# Tuning a nanobody against a HicB family antitoxin

The target, a type II toxin-antitoxin system HicB family antitoxin from Bacillota: MKDNYTYPVIFDYSEPPYTQILFPDFGFRRTEAAHDEDPVMMAQEWLALTIGAYEDEGIQLPAPGTDIHLNQDQKLVFINIWMPYHRSKEKVIYTKKTLTIPQWLDILAKESNINFSETLTEALKEKLHIKS

The starting nanobody: QVQLQESGGGLVQPGGSLRLSCTASESIRIIQRMGWYRQISGKERELVARIRSRSKSTDYSDSVKGRFTITRDNTKNTVYLQMNSLKRGDTAVYYCNAFAYIRVDYGDIWGQGTQVTVSS

The site on the target combined an acidic strand and loop (E32, D36, E37) with a helix carrying nonpolar side chains (W46, L49, A53, Y54) between E45 and E57. Target Y18, R29 and E90 offered further contacts. Numbering runs sequentially along each chain and follows no antibody scheme. All structures and outcomes here were computed, with each effect judged from a predicted interface and none measured.

## The loops facing the helix and its acidic neighbours

Trial 1 combined K56T in CDR2 with V104L in CDR3. K56 had no steady contact, and V104 only grazed target R29, W46, T50 and A53. Of the two designs, the variant was the better predicted binder, and it became the baseline, the design that later mutations were added to and compared with.

Binder T56 made a backbone hydrogen bond to target D36, while L104 made one to target R29 and settled against A53 and Y54. The longer leucine probably filled that nonpolar patch better, although neither mutation was tested alone.

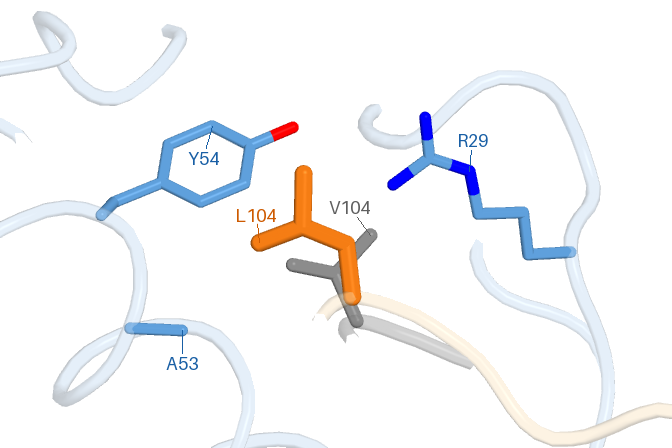
V104L beside target R29, A53 and Y54, with the old side chain gray, the new one orange and target residues blue. Each close-up shows one of several predicted models, with close polar atoms joined by dashes; the text counts only contacts that most of the models share.

Trial 2 made I30R in CDR1, where the isoleucine now just brushed target E45. With this mutation, the target was predicted to find the nanobody a tighter partner, and it was carried forward. The arginine lay against target L49 and formed a salt bridge with E90. Its long stem and charged tip seemed to suit a nonpolar spot bordered by acids.

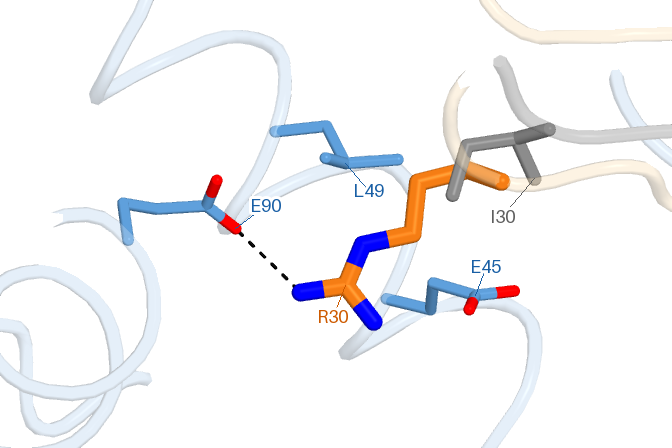
I30R with target E45, L49 and E90.

Trial 3 tested R50E in CDR2, replacing an arginine that only lightly touched target Y18. The predicted effect on binding was unfavorable, so R50 stayed. The glutamate found no steady partner, and binder D59 lost its hydrogen bond and packing with target Y18. Reversing the charge near an acidic surface may have unsettled that corner.

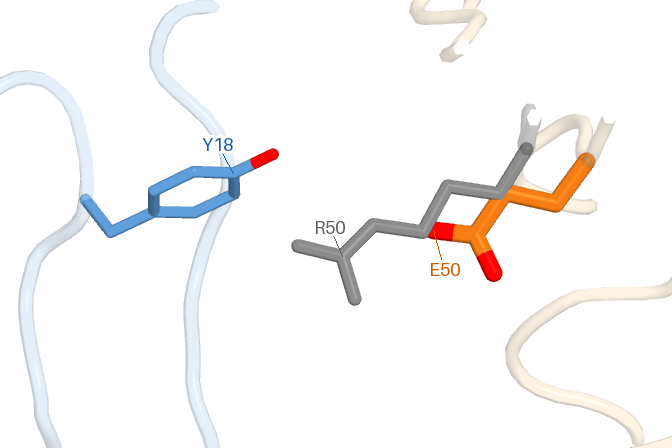
R50E with target Y18.

Trial 4 was Y101N in CDR3. The tyrosine rested on target L49 and T50 and hydrogen-bonded to T50, including its backbone. Computationally, the variant bound far less favorably than the baseline and was dropped. Asparagine contacted target W46 instead, and binder T56 and S57 lost bonds to target D36 and H35. It was probably too small to replace the ring and its distant hydroxyl.

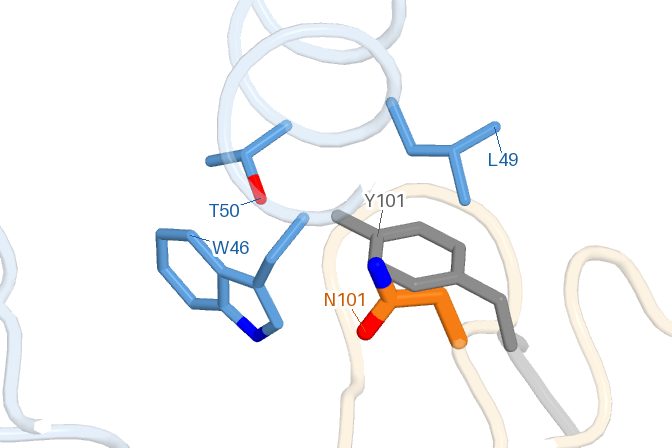
Y101N with target W46, L49 and T50.

## Around target D36, R29 and Y18

Trial 5 introduced T56V, where the threonine held target D36 through both backbone and side-chain hydrogen bonds. Between baseline and variant, neither was the better predicted binder, and T56 remained. Valine kept the backbone bond, suggesting that the hydroxyl added little.

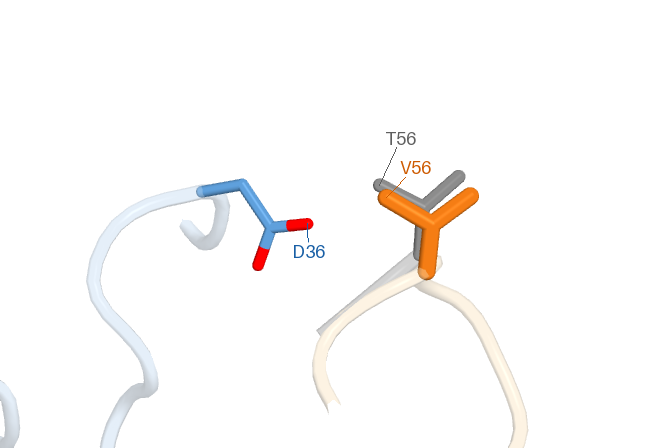
T56V with target D36.

Trial 6 paired R30V with D105Q. Binder R30 had contacted target L49 and E90, while D105 in CDR3 leaned on target R29 and hydrogen-bonded to W46. Together the mutations were expected to make a looser partner, and neither was kept.

V30 and Q105 preserved the packing, but the E90 salt bridge and W46 bond disappeared, as did the bonds from binder T56 to target D36. These polar losses could explain the result, though the blame could not be divided.

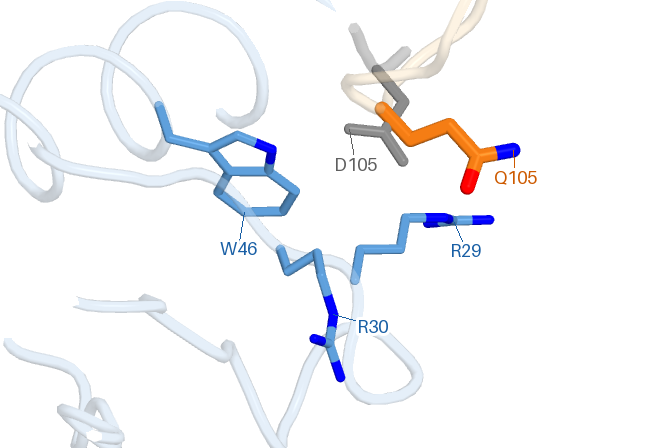
D105Q with target R29, R30 and W46.

Trial 7 made L104A, at the leucine lying on target A53 and Y54. Its modelled effect was strongly unfavorable, and leucine was retained. Alanine kept the backbone bond to target R29 but lost the packing, and binder R103 lost its salt bridge with target E57. Nonpolar bulk therefore seemed important here.

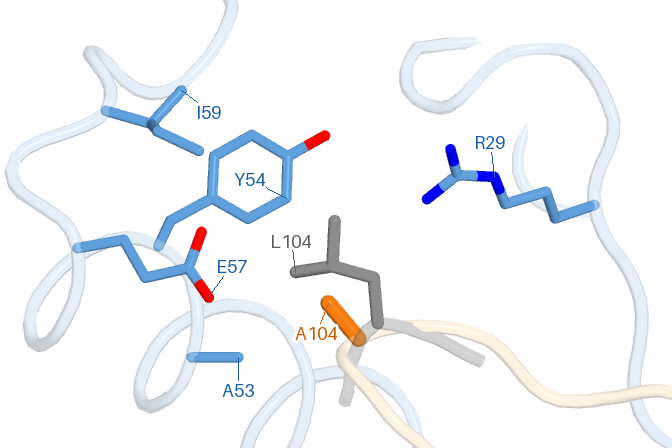
L104A with target R29, A53, Y54, E57 and I59.

Trial 8 tried D59Y in CDR2, where the aspartate touched and hydrogen-bonded to target Y18. In the calculation, this variant compared very poorly with the baseline, which stood. The tyrosine made no steady contact, and binder S57 lost its bond to target H35, although binder R30 gained a salt bridge with target E45. The large ring probably could not reproduce the short acid's geometry.

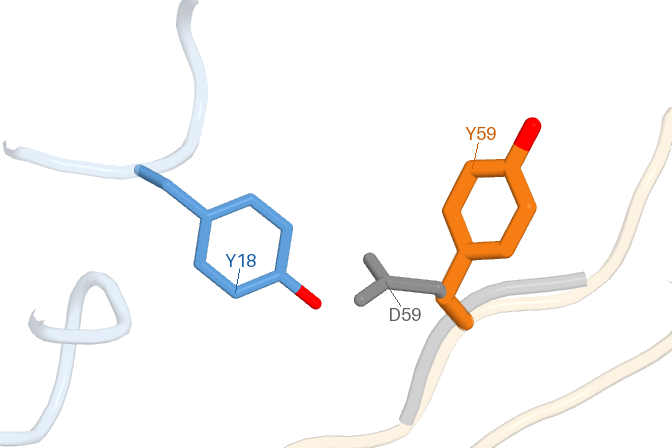
D59Y with target Y18, the old binder laid onto the new pose.

## The helical glutamates and the CDR3 side

Trial 9 was R29W in CDR1, at an arginine salt-bridged to target E90. Of the two, the baseline was the better predicted binder and was kept. Tryptophan barely reached E90, and several contacts elsewhere lapsed, including the bridge from binder R103 to target E57. Aromatic bulk was apparently no substitute for a charge pair.

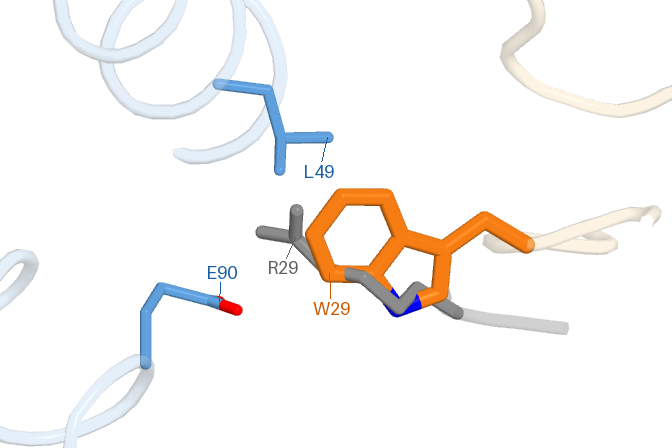
Binder R29W with target L49 and E90.

Trial 10 combined R54L in CDR2 with L104N. R54 had formed a salt bridge with target E45, and L104 had covered target A53 and Y54. Built into the nanobody, the pair gave a much looser predicted partner and was discarded.

The pose shifted. L54 sat against target E45 and L49, N104 made only glancing contacts, and binder R33 and R52 lost their salt bridges with target E32. A polar side chain at the nonpolar patch was a plausible cause, but the share due to R54L remained unknown.

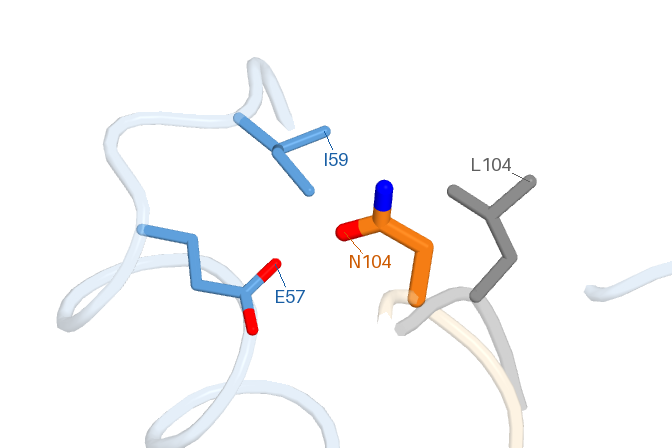
L104N with target E57 and I59, the old binder laid onto the new pose.

Trial 11 made F99Y in CDR3, where the phenylalanine had no steady target contact in the baseline. The computed effect on binding was favorable, and the variant became the baseline.

Tyrosine made no steady contact either. Elsewhere, binder R30 gained a salt bridge with target E45, binder D105 traded packing on target R29 for a salt bridge, and binder Y101 lost its packing on target T50. The effect may have been indirect, since contacts at position 99 did not explain it.

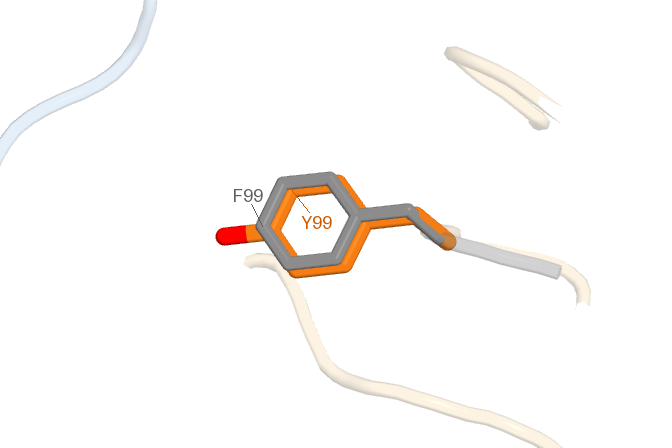
F99Y, with no target residue close enough to be drawn.

Trial 12 tested R30V alone. The binder's arginine now bridged to target E45 and rested on L49, but also lay near the positive K89. Computationally, the variant bound comparably to the baseline, so R30 stayed. Valine kept the L49 contact, and relief from repulsion may have offset the lost bridge. The value of arginine here seemed to depend on its surroundings.

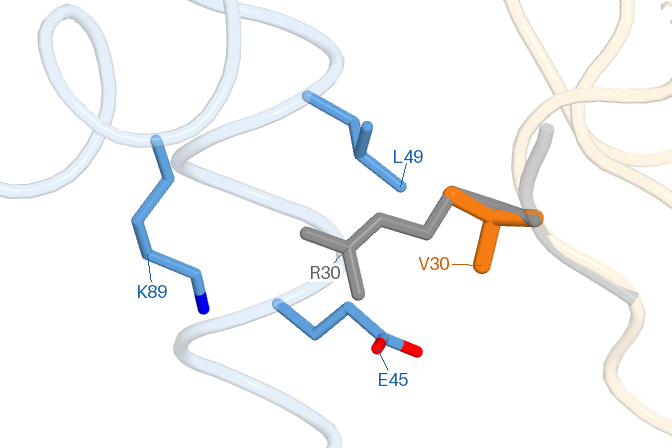
Binder R30V with target E45, L49 and K89.

## The middle of the helix and the E32 strand

Trial 13 introduced Y101L, at the tyrosine that lay on target L49 and hydrogen-bonded to T50. Of the two designs, the baseline was by far the better predicted binder and remained in place. The variant gave no reliable pose, so its contacts could not be read. Together with Y101N, this suggested that neither polarity nor hydrophobicity alone could replace the tyrosine.

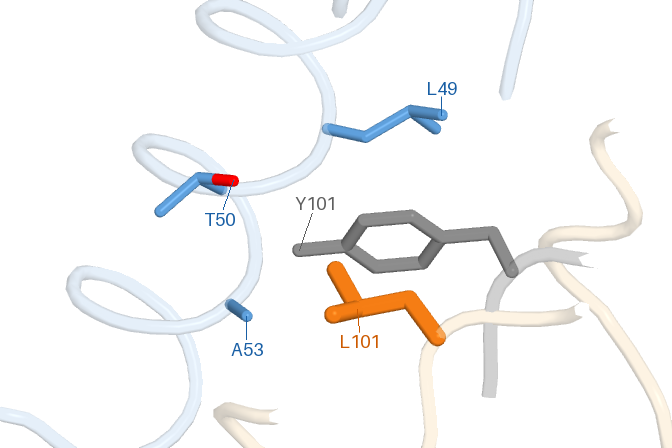
Y101L with target L49, T50 and A53.

Trial 14 was R52V in CDR2. The arginine formed salt bridges with target E32 and E37, bonded to the E32 backbone, and packed against Y18, A34 and E37. With valine there, the target was expected to find a far looser partner, so R52 was retained.

Valine kept only the E37 packing, and binder S55 and T56 also lost contacts with the acidic loop. Binder R50 picked up a bridge to target E32, but this apparently could not replace an arginine that engaged both acids.

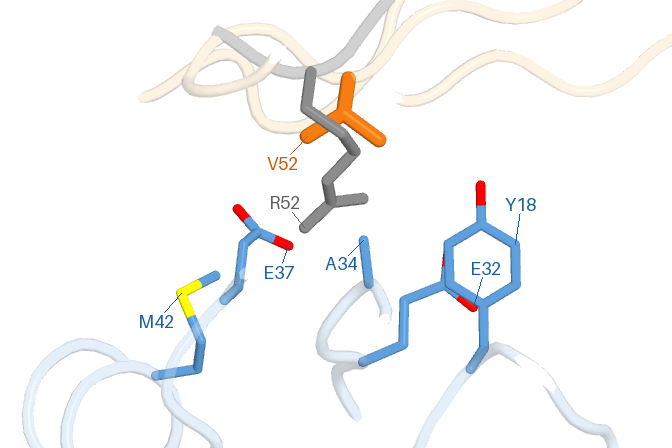
R52V with target Y18, E32, A34, E37 and M42.

Trial 15 joined R29D with Y106H. Binder R29 had paired with target E90, while Y106 in CDR3 hydrogen-bonded to target E45 and lay against W46. The predicted effect was strongly unfavorable, and the baseline held.

D29 merely skimmed target L49. H106 still touched target W46 but bonded to the backbone of target R30 in place of E45. Each mutation gave up a glutamate contact, so either could have contributed.

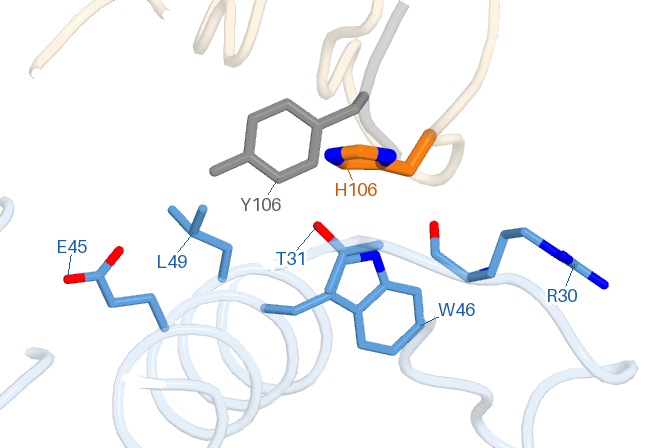
Y106H with target R30, T31, E45, W46 and L49.

Trial 16 made Y106D alone, replacing the same tyrosine at target E45 and W46. In the model, it bound much less favorably than the baseline and was not kept. Aspartate gained a salt bridge with target R29 and a hydrogen bond to W46, but lost the E45 bond and ring packing. The new polar contacts were probably worth less than those they replaced.

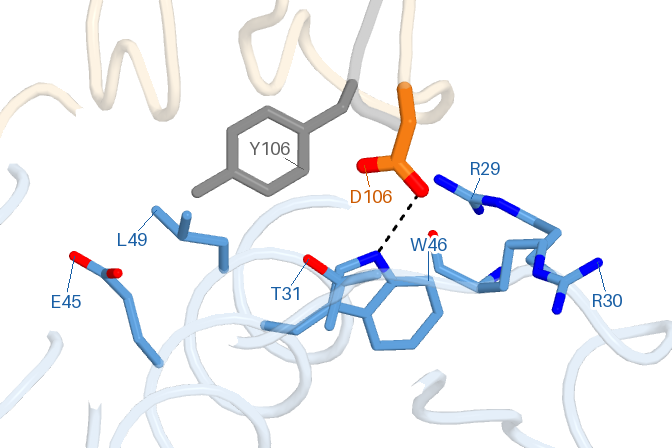
Y106D with target R29, R30, T31, E45, W46 and L49.

## The whole interface

The best design came from trial 11 and carried I30R, K56T, F99Y and V104L. It was predicted to bind far better than the start, with a confidently modelled interface.

Its sequence: QVQLQESGGGLVQPGGSLRLSCTASESIRRIQRMGWYRQISGKERELVARIRSRSTSTDYSDSVKGRFTITRDNTKNTVYLQMNSLKRGDTAVYYCNAYAYIRLDYGDIWGQGTQVTVSS

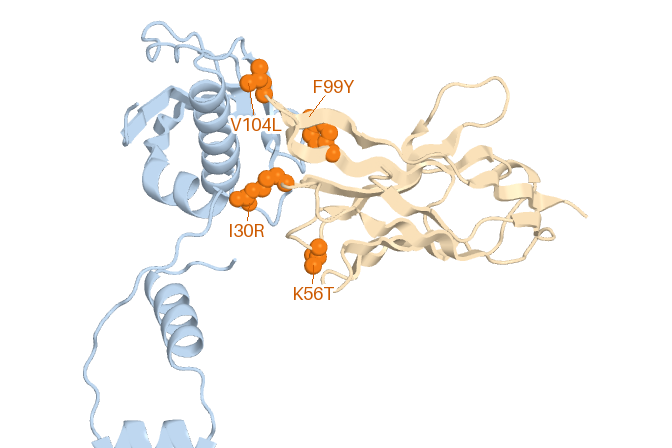
The final complex, with the target pale blue, the binder pale orange and the side chains that differ from the start as orange spheres.

Along the target's helix, the predictions favored large CDR3 side chains: tyrosines at binder 101 and 106, each supplying packing and hydrogen bonding, and leucine at 104 over target A53 and Y54. Opposite the acids they favored arginine, most clearly at binder 52 for target E32 and E37, and also at binder 29 for target E90. Aspartate at binder 59 suited target Y18. Tyrosine was preferred at binder 99 without a clear contact, while binder positions 30 and 56 each tolerated valine as a single mutation.

The predictions argued against shrinking binder residues 52, 101, 104 or 106, placing an acid at 50, or exchanging the polar contacts at 29 and 59 for bulky aromatic rings.